The target is a bacterial DUF2703 domain-containing protein, with the sequence: MADSKKIIIEFLHTDLSRCIRCQMSEVSLEASLKHLDQAIQELGLNVTVKKIPIVTKEAAKKRGFTTSPTIKINGRDIEEIIHGSPRHTKSYCGSCSAVCQEDTECRTFFYDGKTYGYIPRKMIVEAIKKLYPQTKKSSD

The starting binder was a nanobody, numbered here sequentially along its chain: QVQLVETGGGLVQPGGSLRLSCTASGFTFSDEAMTWYRQAPGKQRELVAVIEDDGIVTNYTDSVRGRFTISRDNTKNMVYLQMNSLKPEDTAVYYCNVFDGNSWGQGTQVTVSS

Computed backbone of the complex, before any changes:
């Protein structure tokens, strides 16, 4: 039986102890789920969060991980859900430069006319609402 | 021109408290995540706390979690750092900034010493 009520969120990241962009993205993910908690419970949605540290070149290659951090929802990149394609734009991040290896770069995210060095809470909320429109509660 | 003015530092004994304030101008404050950093002598500047534009999402470096609280007032363009249970290791110049910002204020000195 297909389980259309499963939400599988994969958060792929480098060393959280050194990467503020990854830390902020993790907090954004937690806050987005708290914001949607009532809708998730009322609709019987089953949320699984997998936080996946990518600490070797081999692990990065196995997962196709090229930029950090990355959120996938049901296997789809958050920028694919929001914008129709993954963008994987890059920038220098002074706080994360020590953990961004040659094979893994610091990712930026475009949302609501602004470029972020982390994954904003509102972007995660919108992505879930696009996949599960019944979670919409209010105007704008 | 982004301008950041930090105040509220001082000399306190271990276990004491201070509240830092930051007044921000030159950008749309309510659209930006704000951060507190600190720099001790001879060390690199390190992140202390982050708060999202609407104040809902916060994060802290491990060494201050549970002792420090970041907050903001978008009507006054201010960000705050409430520092409780201060330790000598918290001695540093504290700076606020936009997230990933390149413009810095003068900072405010916090000294925790008996």
């Amino acid at each position: 039986m297909a389980d259309s009520k499963k939400i599988i969120i994969e958060f792929l990241h480098t060393d959280l102890s050194r990467c503020i962009r990854c830390q902020m993205s993790e907090v954004s993910l937690e806050a987005s789920l708290k914001h949607l908690d009532q809708a998730i419970q009322e609709l019987g949605l089953n949320v699984t969060v997998k936080k996946i540290p990518i600490v070797t070149k081999e692990a990065a290659k196995k997962r196709g991980f090229t930029t950090s951090p990355t959120i996938k929802i049901n296997g789809r990149d958050i920028e694919e859900i929001i914008h129709g394609s993954p963008r994987h734009t890059k920038s220098y991040c002074g706080s994360c430069s020590a953990v961004c290896q040659e094979d893994t770069e610091c990712r930026t995210f475009f949302y609501d006319g602004k470029t972020y060095g982390y994954i904003p809470r509102k972007m995660i909320v919108e992505a879930i609402k696009k996949l599960y429109p019944q979670t919409k509660k209010s105007s704008d | 021109q982004v301008q950041l003015v930090e105040t509220g530092g001082g000399l306190v004994q271990p276990g004491g408290s201070l509240r830092l304030s930051c007044t921000a101008s030159g950008f749309t404050f309510s659209d930006e995540a704000m951060t507190w950093y600190r720099q001790a002598p001879g060390k690199q500047r390190e992140l202390v706390a982050v708060i999202e534009d609407d104040g809902i999402v916060t994060n802290y470096t491990d060494s201050v979690r549970g002792r420090f609280t970041i907050s903001r007032d978008n009507t006054k363009n201010m960000v705050y750092l409430q520092m409780n249970s201060l330790k000598p290791e918290d001695t540093a110049v504290y700076y606020c900034n936009v997230f990933d910002g390149n413009s810095w204020g003068q900072g405010t000195q916090v000294t925790v010493s008996s």

All structures and effects on binding described here were computed, and none has been tested by experiment.

The first design changed the binder's aspartate 54 to glutamate, in CDR2, and predicted binding was stronger. Asp54 had formed a salt bridge with target Arg121. Glu54 kept it and also paired with and rested against target Lys122, probably because an extra methylene let the same charge reach both basic residues. Elsewhere, binder Asp31 gained contact with target Lys114 and binder Asp53 hydrogen-bonded to target Tyr116, while binder Phe99 left target Tyr118. This design became the running best.

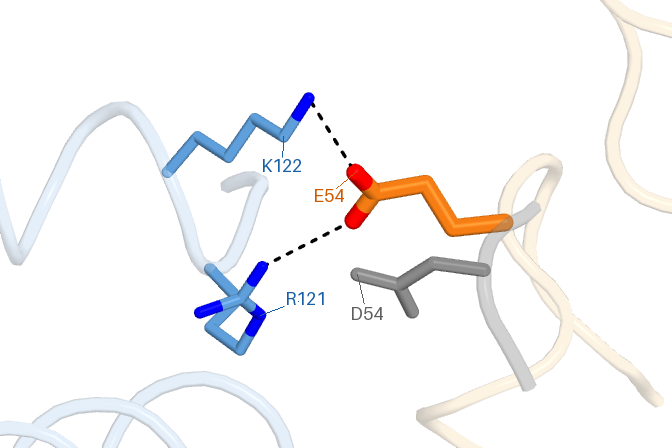
Aspartate 54 to glutamate beside target Arg121 and Lys122, with the old side chain in gray, the new one in orange and target residues in blue. The close-ups each come from a single predicted structure, whose polar contacts are dashed; the text counts only contacts that most of the models share.

Changing asparagine 59 to serine, in CDR2, weakened predicted binding relative to the running best. Asn59 had hydrogen-bonded to target Gln23, whereas Ser59 only grazed target Val27. Serine can also form hydrogen bonds, but it was probably too short to reach the same partner. Binder residues 52, 53 and 56 lost contacts too, and Asn59 was kept.

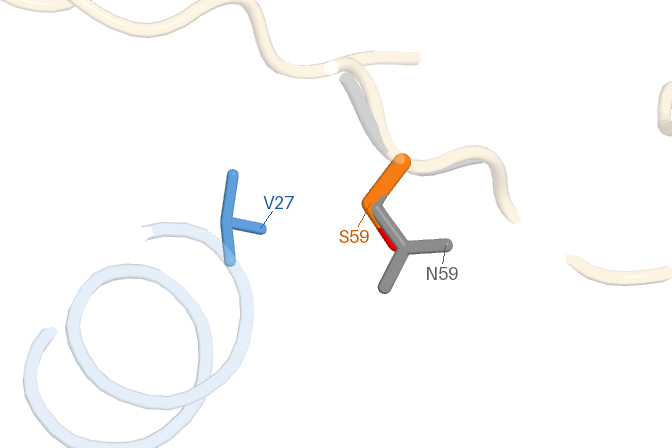
Asparagine 59 to serine near target Val27, with the old binder laid onto the new pose.

In CDR3, the substitution of aspartate 100 to tyrosine gave weaker predicted binding. Asp100 had made a salt bridge with target Arg21. Tyr100 lay against that arginine instead, and binder Ala33 lost contact with target Tyr118. A neutral ring was apparently a poor exchange for a complementary charge.

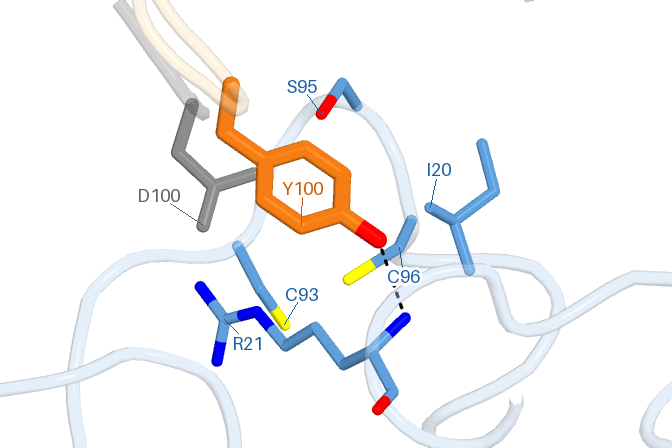
Aspartate 100 to tyrosine among target Ile20, Arg21, Cys93, Ser95 and Cys96.

The next design changed aspartate 100 to valine, and predicted binding fell below that of the running best. Val100 only brushed target Arg21 and Gly117, and several CDR2 contacts disappeared, although binder Phe99 returned to target Tyr118. Tyrosine and valine differ greatly in shape, so their shared loss of the salt bridge was the likeliest explanation.

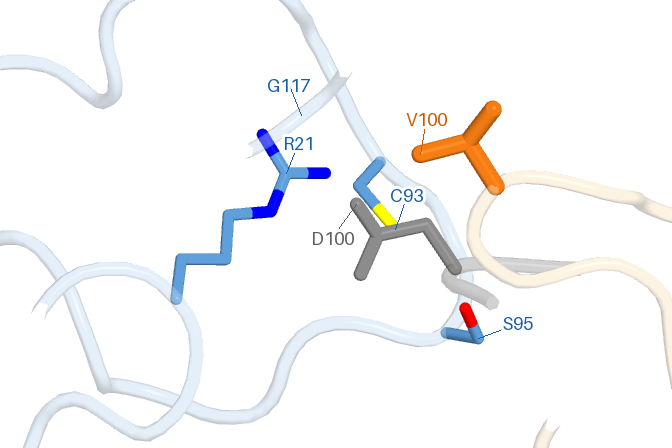
Aspartate 100 to valine with target Arg21, Cys93, Ser95 and Gly117.

With the substitution of glutamate 52 to tryptophan, in CDR2, predicted binding was weaker. Glu52 had rested against target Met24 and Tyr118. Trp52 instead met target Val27, Ser28, Ala31 and Arg121, and the nanobody shifted. New contacts formed, including a salt bridge from binder Glu32 to target Lys114, but binder Asp31, Ala33 and Leu47 lost their packing. The bulky indole probably could not fit the original arrangement.

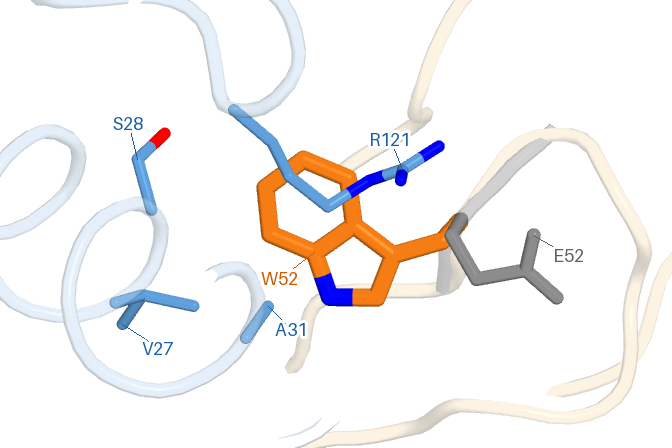
Glutamate 52 to tryptophan near target Val27, Ser28, Ala31 and Arg121, with the old binder laid onto the new pose.

Changing isoleucine 51 to leucine, in CDR2, made predicted binding weaker. Neither side chain touched the target consistently, so direct contacts did not explain the result. Binder residues 31, 33 and 52 lost packing while Phe99 gained some, suggesting that even an isomer can alter how nearby residues are presented.

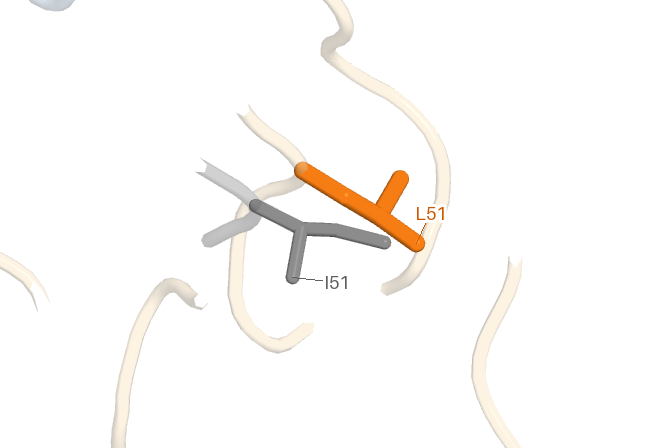
Isoleucine 51 to leucine, with no target residue close enough to be drawn.

The substitution of glutamate 52 to aspartate strengthened predicted binding. Asp52 stayed against target Tyr118 but no longer touched target Met24, and binder Phe99 regained contact with Tyr118. The contacts offered no clear explanation, though the shorter acid may have fitted more easily beside the ring. This design, carrying Asp52 and Glu54, became the running best.

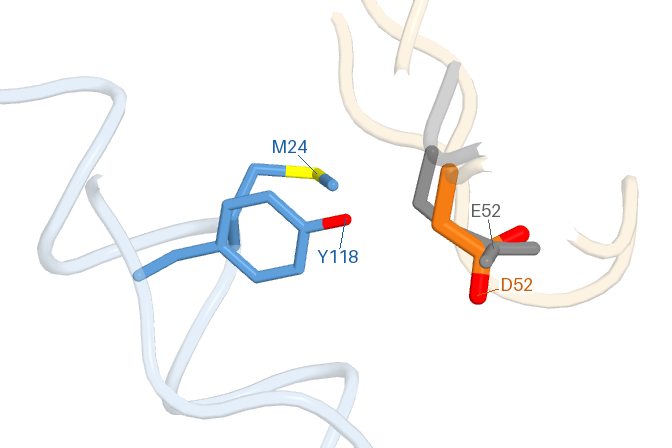
Glutamate 52 to aspartate beside target Met24 and Tyr118.

When the next design changed aspartate 52 to methionine, predicted binding was far weaker. Asp52 had lain against target Tyr118, but the variant could not be placed reliably on the target, leaving no new contacts to interpret. Together with the glutamate and tryptophan results, this suggested a preference for a short, acidic side chain.

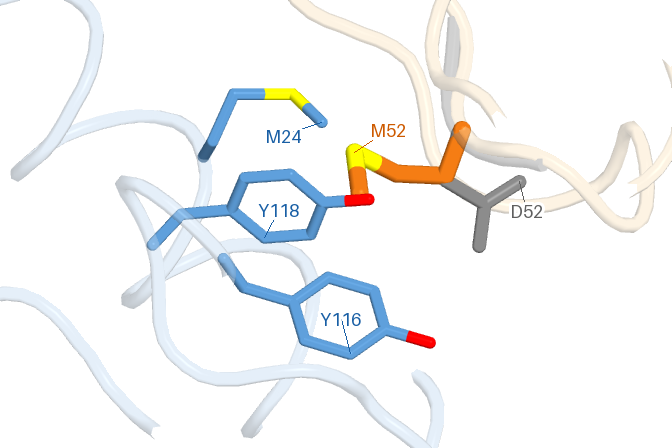
Aspartate 52 to methionine near target Met24, Tyr116 and Tyr118, with the variant laid onto the earlier design's pose.

Changing aspartate 53 to lysine, in CDR2, greatly weakened predicted binding. In the running best, Asp53 formed a salt bridge with target Lys114 and a hydrogen bond with target Tyr116, both strand residues. No dependable binding arrangement emerged for the variant. Reversing the charge plausibly turned attraction to Lys114 into repulsion.

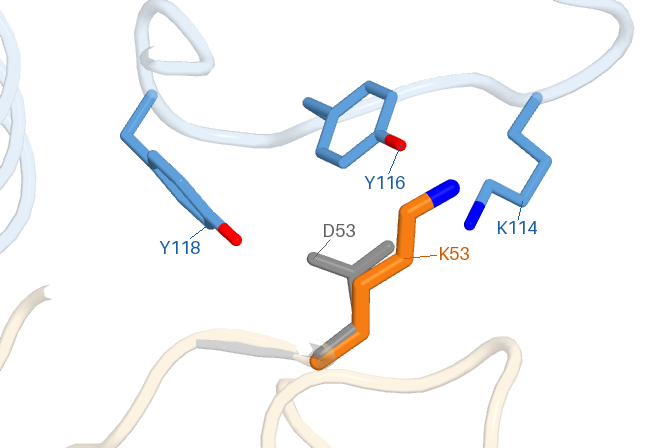
Aspartate 53 to lysine near target Lys114, Tyr116 and Tyr118, with the variant laid onto the earlier design's pose.

Farther along CDR2, the substitution of valine 57 to lysine led to weaker predicted binding. Val57 had nestled against Met24, Val27, Ser28 and Arg121 on the target's helices. Lys57 lay against target Glu30 and Ala31 instead, and the binder moved. Salt bridges formed elsewhere, but binder Asp53 lost its hydrogen bond to target Tyr116. A long, charged side chain seemed ill suited to the space that compact, nonpolar valine had filled.

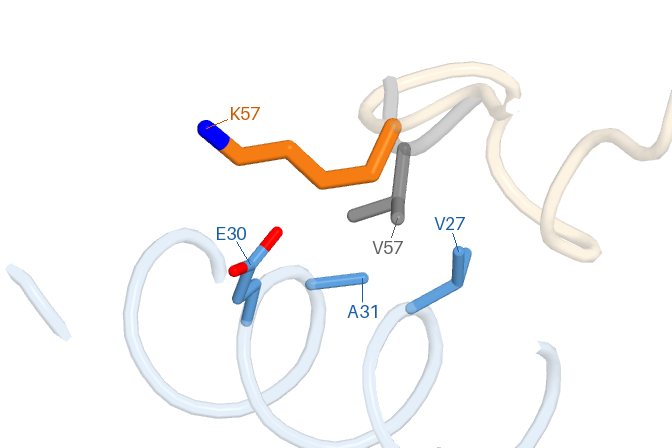
Valine 57 to lysine near target Val27, Glu30 and Ala31, with the old binder laid onto the new pose.

Another design changed aspartate 53 to tyrosine, and predicted binding was much weaker than for the running best. Tyr53 leaned on target Tyr116 but lacked both the hydrogen bond to it and the salt bridge with target Lys114. Since a neutral replacement also fared badly, the carboxylate itself appeared to matter, beyond any repulsion that lysine had introduced.

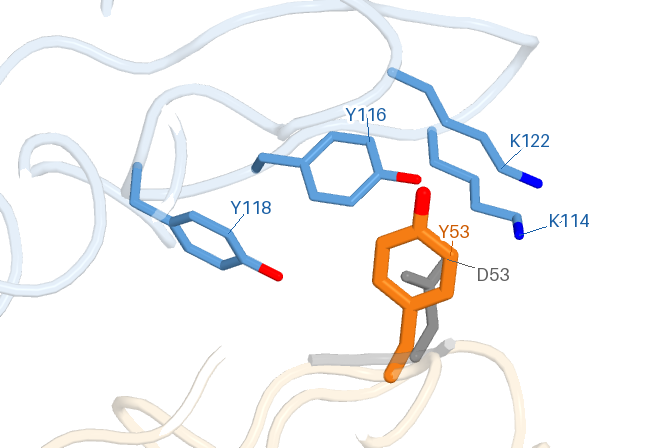
Aspartate 53 to tyrosine among target Lys114, Tyr116, Tyr118 and Lys122.

The substitution of valine 57 to tryptophan left predicted binding far weaker. Valine had fitted against the target's helices, whereas the position of this variant on the target was too uncertain to assign contacts. Tryptophan is largely hydrophobic, but it was probably much too big for the site.

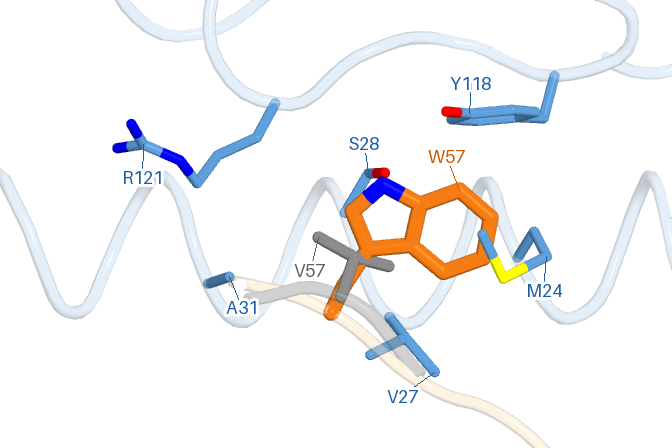
Valine 57 to tryptophan near target Met24, Val27, Ser28, Ala31, Tyr118 and Arg121, with the variant laid onto the earlier design's pose.

Changing valine 57 to tyrosine resulted in weaker predicted binding. Tyr57 left valine's partners for target Glu30, Ala31 and Lys34, farther along the helix, and the nanobody was displaced. Binder Glu32 took over hydrogen bonding to target Tyr116 from Asp53, and binder Glu54 no longer rested on target Lys122. As with lysine, making room for a larger residue appeared to disturb the wider interface.

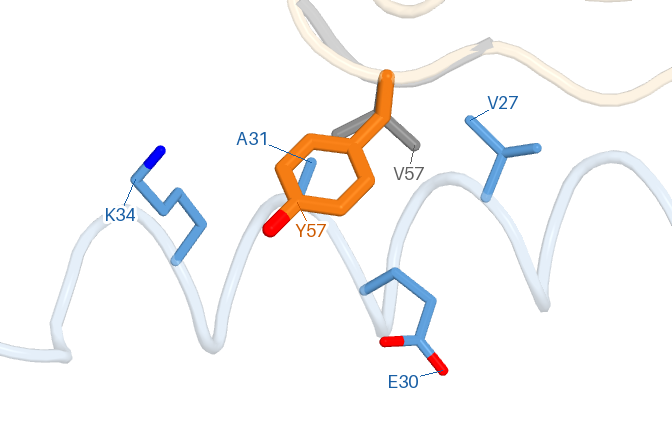
Valine 57 to tyrosine near target Val27, Glu30, Ala31 and Lys34, with the old binder laid onto the new pose.

For the substitution of valine 57 to isoleucine, predicted binding was weaker. Ile57 still touched target Met24, Val27 and Arg121, but not Ser28. Binder Glu54 lost its salt bridge with Arg121, and binder Asp31 and Ala33 lost packing, although binder Asp100 gained a hydrogen bond to target Ser95. Even one added carbon seemed more than this site comfortably held, and Val57 stayed.

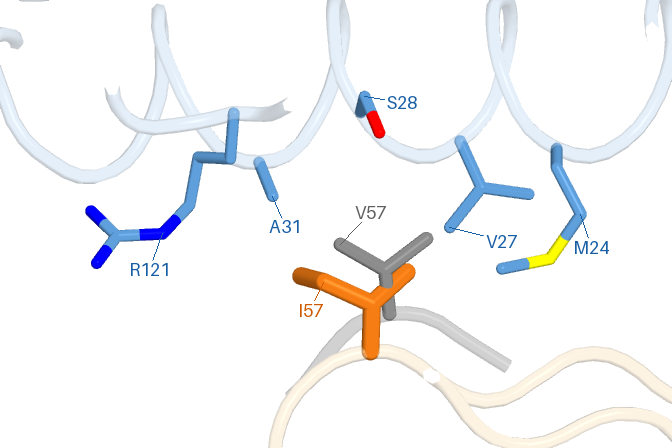
Valine 57 to isoleucine among target Met24, Val27, Ser28, Ala31 and Arg121.

In CDR3, changing phenylalanine 99 to glutamine weakened predicted binding. The ring had lain against target Arg21, Gly117 and Tyr118, all of which Gln99 only skimmed, and binder Val57 lost contact with target Arg121. A flexible polar side chain probably could not replace the broad packing surface of the ring.

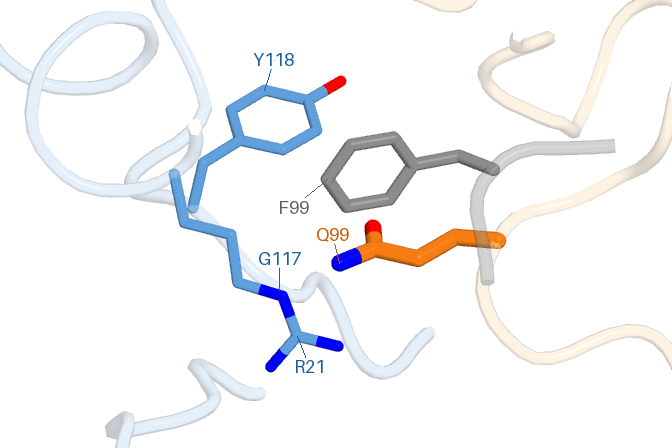
Phenylalanine 99 to glutamine beside target Arg21, Gly117 and Tyr118.

The substitution of aspartate 100 to glutamate gave stronger predicted binding. Both acids formed a salt bridge with target Arg21, and the only other change was that binder Phe99 left target Gly117, so the contacts did not account for the gain. The longer side chain may have met the arginine at a better angle. Glu100 joined the running best.

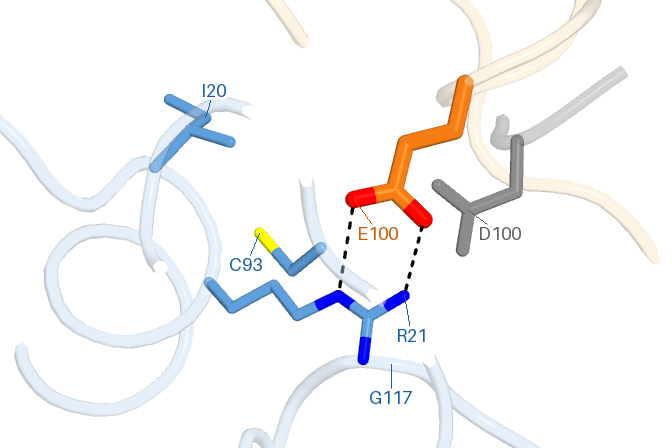
Aspartate 100 to glutamate with target Ile20, Arg21, Cys93 and Gly117.

The best design overall combined glutamate 52 to aspartate, aspartate 54 to glutamate and aspartate 100 to glutamate. Its predicted binding was far stronger than that of the starting nanobody, and its interface was modeled with moderate confidence. Its sequence was: QVQLVETGGGLVQPGGSLRLSCTASGFTFSDEAMTWYRQAPGKQRELVAVIDDEGIVTNYTDSVRGRFTISRDNTKNMVYLQMNSLKPEDTAVYYCNVFEGNSWGQGTQVTVSS

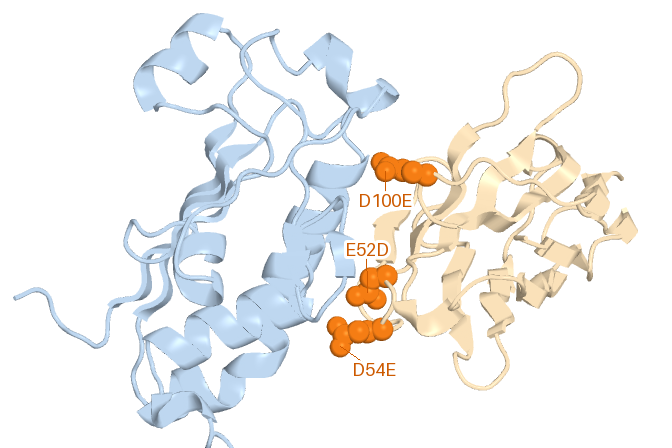
The whole final complex, with the target in pale blue, the binder in pale orange and the side chains that differ from the start as orange spheres.

Against this target, the predictions favored acidic binder residues facing basic target residues: Asp53 at Lys114, with a hydrogen bond to Tyr116, Glu54 at Arg121 and Lys122, and Glu100 at Arg21. Every improvement kept a negative charge and adjusted its reach, longer at binder positions 54 and 100 and shorter at 52, beside target Tyr118. The predictions also favored a compact valine at 57 against target Met24, Val27 and Ser28, an asparagine at 59 to reach target Gln23, and a phenylalanine at 99, whose partners varied and which ended against target Ile20. They disfavored removing the acid at 52, 53 or 100, enlarging residue 57, and exchanging Ile51 for leucine, even though that residue made no steady contact with the target.